# Substitutions in a helical minibinder against a cytochrome b5 domain protein

The target was a cytochrome b5 heme-binding domain-containing protein from Mucilaginibacter, with the sequence: MSELPVYTKSQLALRNGQDKPQIWVALNGIIYDVTESRLWRNGKHYEHWAGQDLTAELADAPHTETVFEKFVVVGSLG

The starting design was a 78-residue minibinder: SRLQKIKDKILRIVAKILHKIQKPIAKLLKALASKIKSKKKRKEAKKKIEVTLAEDFYDIYIFILDILNLIVKALENN

The two are predicted to dock like this:
Amino acid sequence: MSELPVYTKSQLALRNGQDKPQIWVALNGIIYDVTESRLWRNGKHYEHWAGQDLTAELADAPHTETVFEKFVVVGSLG
Amino acid sequence: SRLQKIKDKILRIVAKILHKIQKPIAKLLKALASKIKSKKKRKEAKKKIEVTLAEDFYDIYIFILDILNLIVKALENN
Repeated sequence: MSELPVYTKSQLALRNGQDKPQIWVALNGIIYDVTESRLWRNGKHYEHWAGQDLTAELADAPHTETVFEKFVVVGSLG
Repeated sequence: SRLQKIKDKILRIVAKILHKIQKPIAKLLKALASKIKSKKKRKEAKKKIEVTLAEDFYDIYIFILDILNLIVKALENN
């Protein structure tokens, strides 16, 4: 069975709504497409930029990764 | 600019305050939801609590950001 693609940190970094129109966030090795989320408009949510692994920042967040369950998974972070 | 740096500092403080309010409200509501006997309904309630609080608290942050942008713009025109 085919698996979802594996992206590098450099490939993820381009999906910040600025360099490319896509807005992606990695959490616990899973990359979510948050492009259509109003919470991530312009590639930013509070002081956090998209296009990076935000797992450590999730630990300090007032919510769990459950809020990301509605988003399409585009791949994993290698 | 100096005004932009002050705005950014205020927004970091606002984000910290909002997170400090959001966390105990989420914890309290999820503790009540834990009394739901149906596993399916319990999971759905906890998810809705996290999603709704995340959206509503971020809307407050953006409202404050919009007001700060208005103030900075006015001060730059003084």

The site on the target comprised loop residues Arg38, Leu39, Lys44 to His48, Ala61 to Thr64 and Lys70, together with helical residues Asp60, Thr66, Val67 and Glu69. The binder's first helix lay against target Tyr46, Asp60 and Pro62. Its second helix crossed the rest of the site, with Lys47, Glu55 and Asp59 forming salt bridges to target Glu69, Lys70 and Arg38, respectively.

All structures and binding effects described here were computed, and none was measured. Each round modified the reference, meaning the best design so far, and was judged against it.

## Round 1: Glu50Asp + Val51Thr + Tyr61Trp

Glu50Asp + Val51Thr + Tyr61Trp gave a poorer predicted binder. In the reference, these second-helix residues hydrogen-bonded to target Thr64, packed against target Val67 and rested on target Tyr46, respectively. The variant could not be placed reliably, so shorter reach, added polarity and a larger ring all remained possible causes.

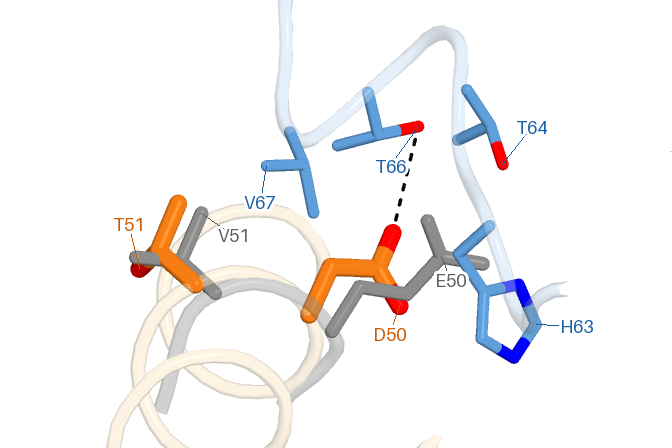
Glu50Asp and Val51Thr near target His63, Thr64, Thr66 and Val67, with old side chains gray, new ones orange and target residues blue. Each close-up shows one of several predicted models, with close polar atoms joined by dashes; the text goes by what most predictions agree on, which may be fewer bonds.

## Round 2: Val51Ile + Glu55Asp + Phe57Met

With Val51Ile + Glu55Asp + Phe57Met, the design was a poorer predicted binder. The substitutions enlarged the side chain against target Val67, shortened the acid paired with target Lys70 and removed a ring that grazed target Tyr46. Though chemically mild, together they left no dependable model of the complex.

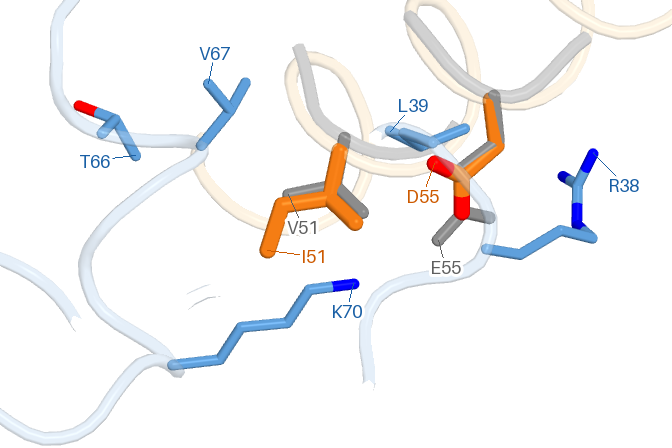
Glu55Asp and Val51Ile with target Arg38, Leu39, Val67 and Lys70.

## Round 3: Glu50Leu + Glu55Asp + Tyr61Arg

A poorer predicted binder came from Glu50Leu + Glu55Asp + Tyr61Arg. Leucine could not supply the hydrogen bonds that binder Glu50 made to the side chain and backbone of target Thr64, and arginine replaced an aromatic partner of target Tyr46. Either might have mattered, as might the shorter acid, but the binding mode was unresolved.

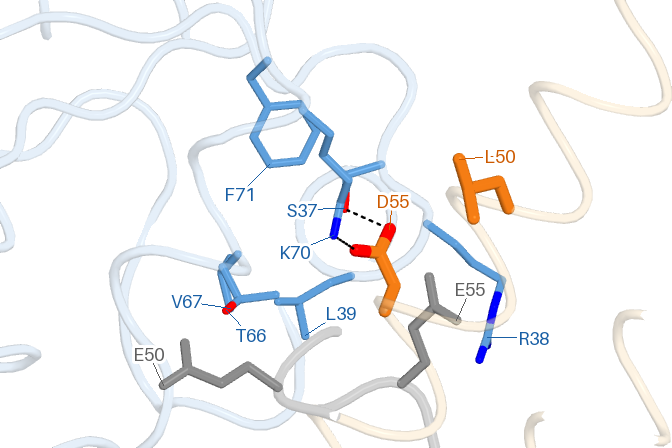
Glu55Asp and Glu50Leu with target Leu39, Thr66, Val67 and Lys70.

## Round 4: Lys23Trp + Ala26Val + Glu50Asn

Lys23Trp + Ala26Val + Glu50Asn made the design a poorer predicted binder. Binder Lys23 had hydrogen-bonded to the backbone of target Asp60 and lain against target Pro62, which binder Ala26 only brushed. Added bulk there, or the shorter, neutral residue facing target Thr64, may explain why no credible arrangement emerged.

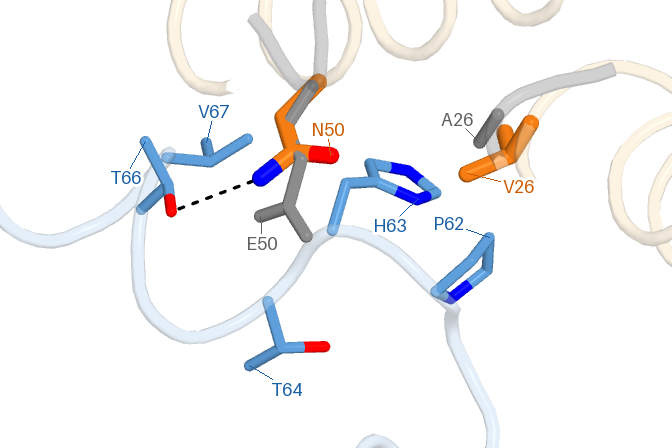
Glu50Asn and Ala26Val beside target Pro62, His63 and Thr64.

## Round 5: His19Tyr + Lys23Arg + Ala54Val

His19Tyr + Lys23Arg + Ala54Val gave a better predicted binder, which became the reference. On the first helix, Tyr19 kept histidine's packing against target Tyr46 and Pro62. Arg23 hydrogen-bonded to the backbones of both target Asp60 and Ala61, where lysine had reached only the former, consistent with arginine's additional donor groups.

On the second helix, Val54 packed against target His63 and Val67, which alanine had scarcely reached. Binder Glu50 also gained a hydrogen bond to target Thr66, while binder Lys47 lost its packing there. A closer fit plausibly helped, though no substitution could be credited alone.

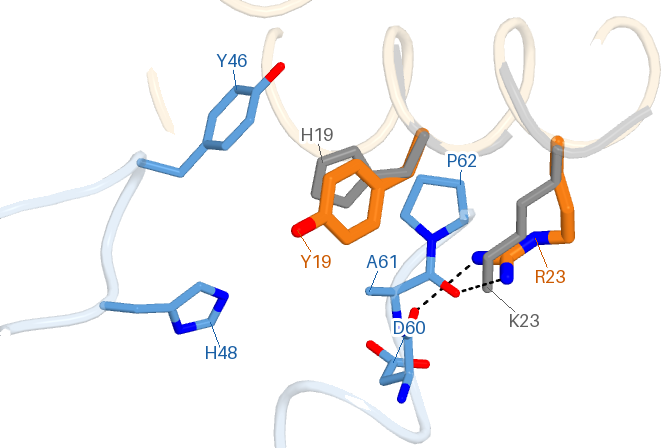
His19Tyr and Lys23Arg with target Tyr46, Asp60, Ala61 and Pro62.

## Round 6: Val51Asn

Val51Asn left predicted binding about the same and was not retained. Valine's packing against target Val67 gave way to a hydrogen bond with target Lys70, which lost its salt bridge to binder Glu55. The gain and losses apparently balanced, suggesting that this position could accept a small polar residue.

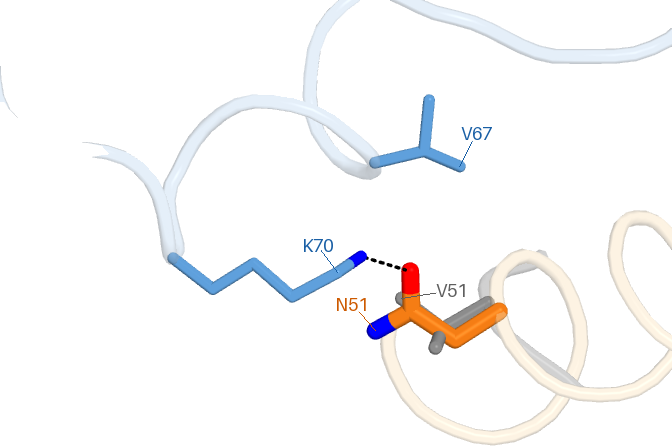
Val51Asn beside target Val67 and Lys70.

## Round 7: Ala15Glu + Tyr58Leu + Asp66Tyr

Ala15Glu + Tyr58Leu + Asp66Tyr produced a far poorer predicted binder, with no trustworthy placement. Binder Tyr58 had packed against target Leu39, His45 and Tyr46, a surface that leucine might cover less well. Binder Ala15 had touched target Tyr46, and glutamate there may have been repelled by nearby target acids. Binder Asp66 had made no stable contact.

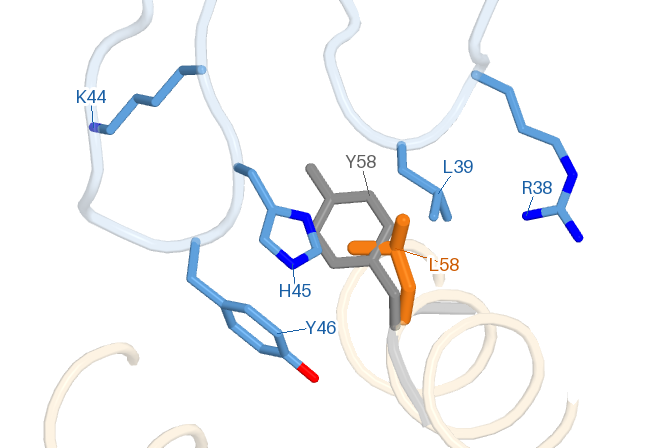
Tyr58Leu, superposed on the reference complex, with target Leu39, His45 and Tyr46.

## Round 8: Leu11Arg + Tyr58Phe + Leu65Ile

After Leu11Arg + Tyr58Phe + Leu65Ile, predicted binding was essentially unchanged, and the reference stood. Binder Phe58 preserved all of tyrosine's packing and made a backbone hydrogen bond to target Tyr46, suggesting that the hydroxyl was dispensable. Binder Arg11 formed a salt bridge with target Glu47, which leucine had only grazed, but possible repulsion from target Lys44 may have offset it. Binder position 65 stayed out of steady contact.

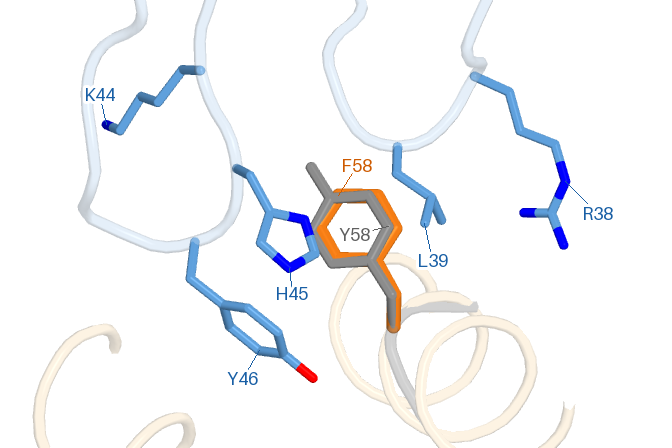
Tyr58Phe with target Leu39, His45 and Tyr46.

## Round 9: Glu50Arg + Val51Gln + Glu55Gln

The variant carrying Glu50Arg + Val51Gln + Glu55Gln was a far poorer predicted binder. It reversed the charge that accepted hydrogen bonds from target Thr64 and Thr66, put a longer polar residue by target Val67 and neutralized the partner of target Lys70. Its position on the target was uncertain, so disruption of these contacts could only be inferred.

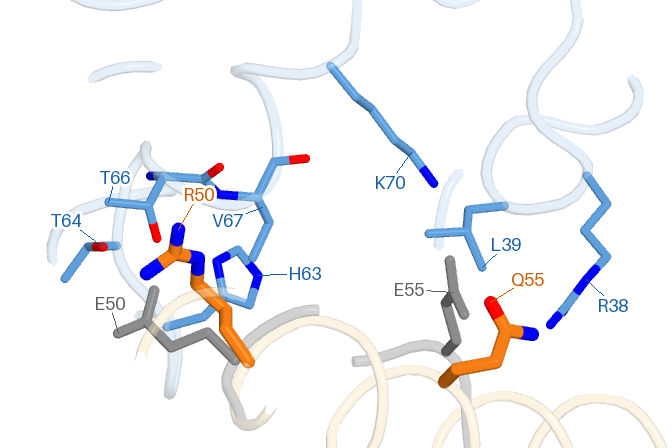
Glu50Arg and Glu55Gln, superposed on the reference complex, with target Leu39, Thr64, Thr66 and Lys70.

## Round 10: Ala15Arg

Ala15Arg yielded a far better predicted binder and was carried forward. Alanine, on the first helix, had touched only target Tyr46. Arginine packed along target Tyr46, Glu47 and His48 and formed salt bridges with both target Glu47 and Asp60.

Its long aliphatic stem and positive tip appeared well matched to an aromatic surface flanked by acids. This evidently outweighed the loss of binder Val54's packing against target Val67 and of a backbone hydrogen bond from binder Phe57 to target Tyr46.

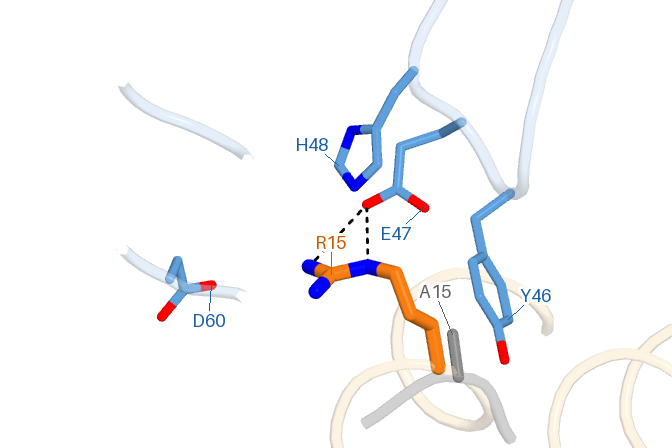
Ala15Arg with target Tyr46, Glu47, His48 and Asp60.

## Round 11: Arg23Ser + Lys47Leu + Tyr61Phe

Arg23Ser + Lys47Leu + Tyr61Phe resulted in a far poorer predicted binder that could not be positioned with confidence. Serine was probably too short to replace arginine at the backbone of target Asp60 and Ala61, and leucine could not form lysine's salt bridge with target Glu69. These changes obscured any effect of removing the hydroxyl beside target Tyr46.

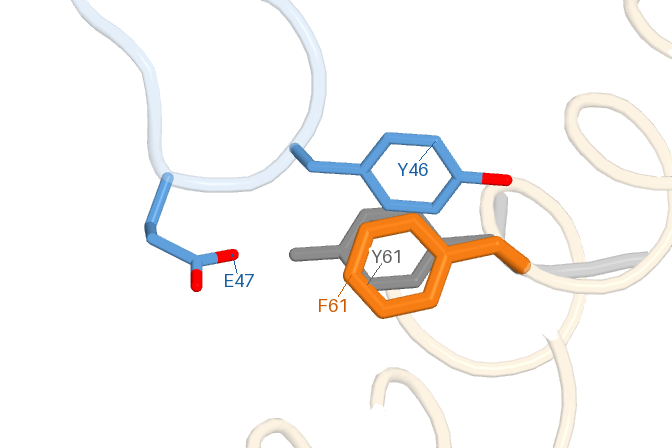
Tyr61Phe, superposed on the reference complex, beside target Tyr46 and Glu47.

## Round 12: Arg15Thr + Tyr19Lys + Ser38Asn

With Arg15Thr + Tyr19Lys + Ser38Asn, the design became a far poorer predicted binder. Binder Thr15 touched only target Tyr46, forfeiting both salt bridges. Binder Lys19 kept target Pro62 but lost tyrosine's packing against target Tyr46 and Ala61, while binder loop position 38 made no lasting contact either way. Backbone hydrogen bonds gained from binder Phe57 and Tyr58 to target Tyr46 apparently could not compensate for the sparser first-helix interface.

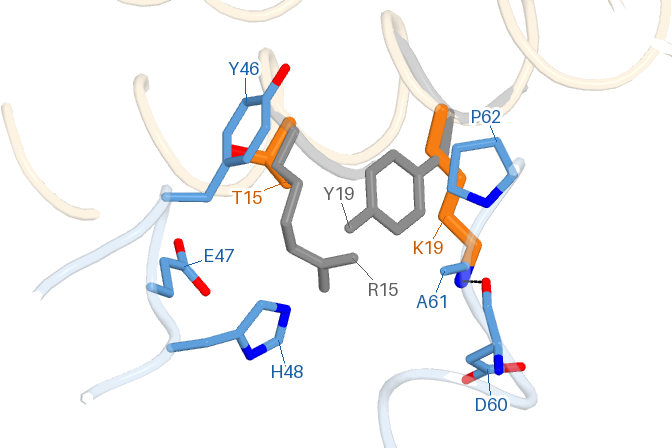
Tyr19Lys and Arg15Thr with target Tyr46, Glu47, Asp60, Ala61 and Pro62.

## Round 13: Arg15Glu + Glu50Arg + Tyr58Phe

A far poorer predicted binder followed from Arg15Glu + Glu50Arg + Tyr58Phe, and no reliable complex was obtained. Since binder Phe58 had been tolerated in round 8, the charge reversals were the likelier causes. One set an acid against target Glu47 and Asp60, and the other removed the acceptor for target Thr64 and Thr66.

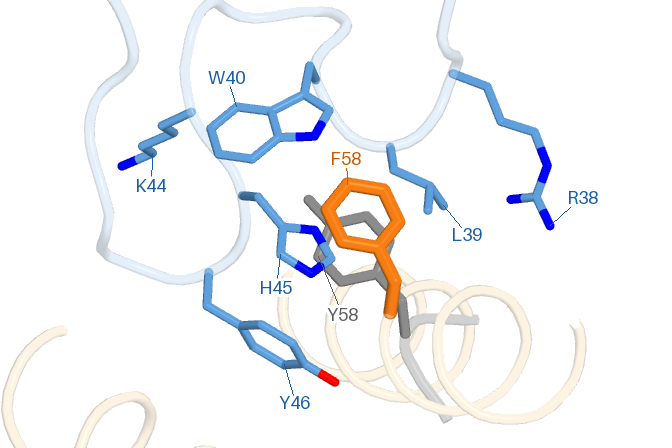
Tyr58Phe, superposed on the reference complex, near target Leu39, His45 and Tyr46.

## Round 14: Ala26Met + Glu55Leu + Phe57Pro

Ala26Met + Glu55Leu + Phe57Pro gave a far poorer predicted binder with no well-defined placement. Binder Ala26 and Phe57 had been marginal contacts of target Pro62 and Tyr46, but proline, lacking a backbone amide hydrogen, may have distorted the second helix. Leucine also removed the charge paired with target Lys70.

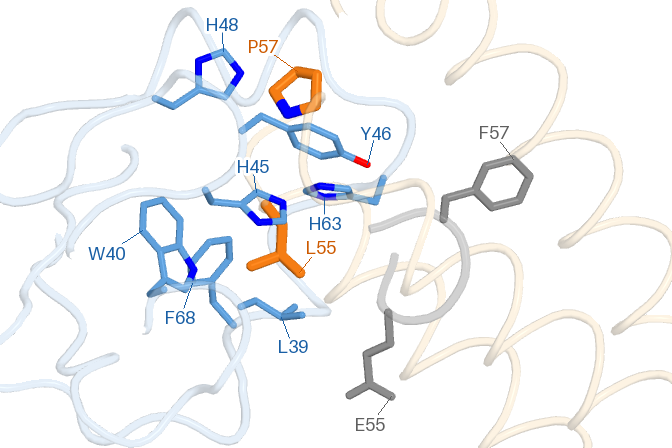
Glu55Leu and Phe57Pro, superposed on the reference complex, with target Leu39, His45, Tyr46 and His63.

## Round 15: Tyr19Glu + Val54Ile + Glu55Arg

The combination Tyr19Glu + Val54Ile + Glu55Arg was a far poorer predicted binder. It replaced the ring covering target Tyr46, Ala61 and Pro62 with an acid, added bulk at target His63 and put a positive charge near target Lys70. Lost packing and repulsion were plausible explanations, though the model was too uncertain to confirm them.

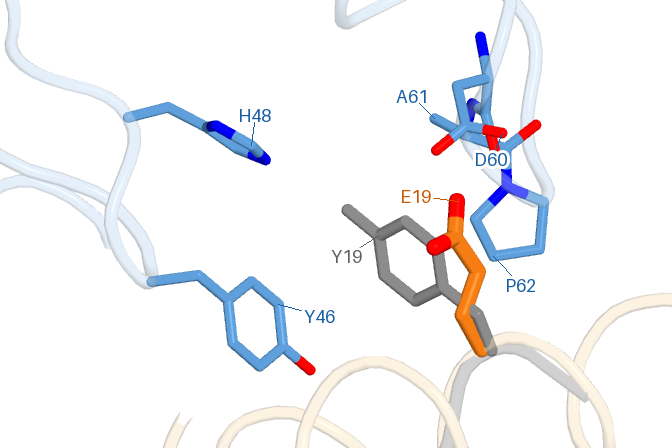
Tyr19Glu, superposed on the reference complex, with target Tyr46, Asp60, Ala61 and Pro62.

## Round 16: Arg15Ala + Val54Glu + Ala74Glu

Arg15Ala + Val54Glu + Ala74Glu led to a far poorer predicted binder, without a convincing bound arrangement. The first substitution undid round 10 and probably accounted for part of the decline. The second may have buried a charge where valine had packed against target His63. Binder Ala74 had lain outside the interface.

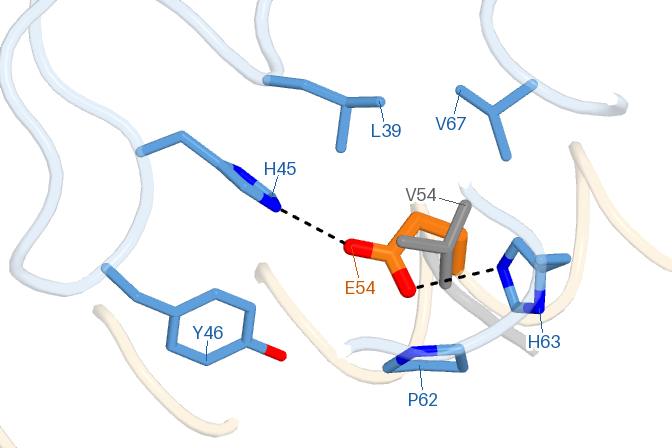
Val54Glu with target Leu39, His45, His63 and Val67.

## Round 17: Leu18Ile + Val51Asn + Leu65Gln

Leu18Ile + Val51Asn + Leu65Gln produced a better predicted binder and became the reference. Binder Asn51 again hydrogen-bonded to target Lys70 as binder Glu55 lost its salt bridge, but this time it also kept the packing against target Val67. Binder Val54 gained contact with target Leu39.

Binder Ile18, like leucine, only skimmed target Tyr46, and position 65 still made no steady contact. Because Val51Asn alone had been neutral in an earlier reference, the gain could not be assigned to it.

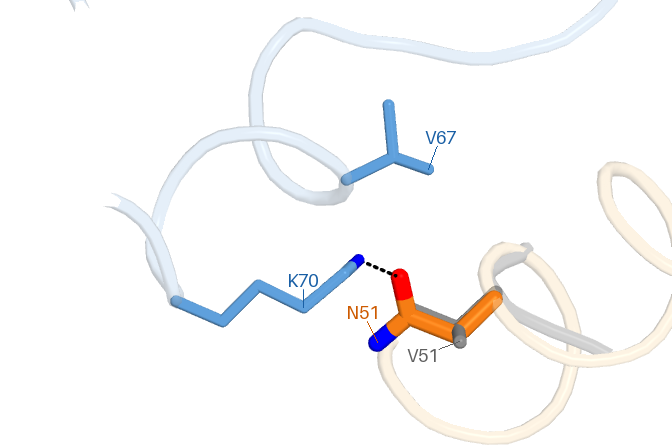
Val51Asn with target Val67 and Lys70.

## The final design and the preferences of the site

The best design overall was that of round 17: SRLQKIKDKILRIVRKIIYKIQRPIAKLLKALASKIKSKKKRKEAKKKIENTLVEDFYDIYIFIQDILNLIVKALENN

It carried Ala15Arg + Leu18Ile + His19Tyr + Lys23Arg + Val51Asn + Ala54Val + Leu65Gln and was a far better predicted binder than the start, with a confidently modelled interface.

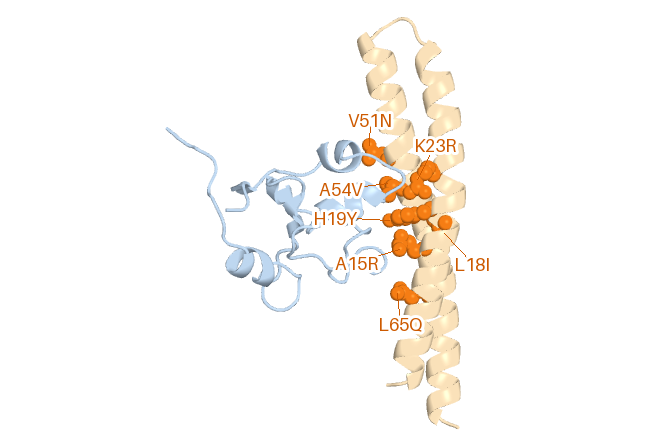
The final complex, with the target pale blue, the binder pale orange and side chains that differ from the start as orange spheres.

On the binder's first helix, the predictions favored arginine at position 15, bridging target Glu47 and Asp60, the only gain traced to a single substitution. They also favored an aromatic residue at 19 over target Tyr46 and Pro62, and a long hydrogen-bond donor at 23 for the backbone of target Asp60.

On the second helix, they favored glutamate at 50 for target Thr64 and Thr66, a compact hydrophobic residue at 54 for target Leu39 and His63, and aromatic rings at 58 and 61 against target Tyr46. Position 51 accepted valine or asparagine. Binder Lys47 and Asp59 kept their salt bridges to target Glu69 and Arg38, while binder Glu55 ended up packing against target Leu39 without its bridge to target Lys70.

The predictions disfavored short or acidic residues at binder position 15, charges at 19 or 54, proline within the second helix and any tested replacement of Glu50 or Glu55. Most of these warnings came from combined substitutions and therefore remained inferences.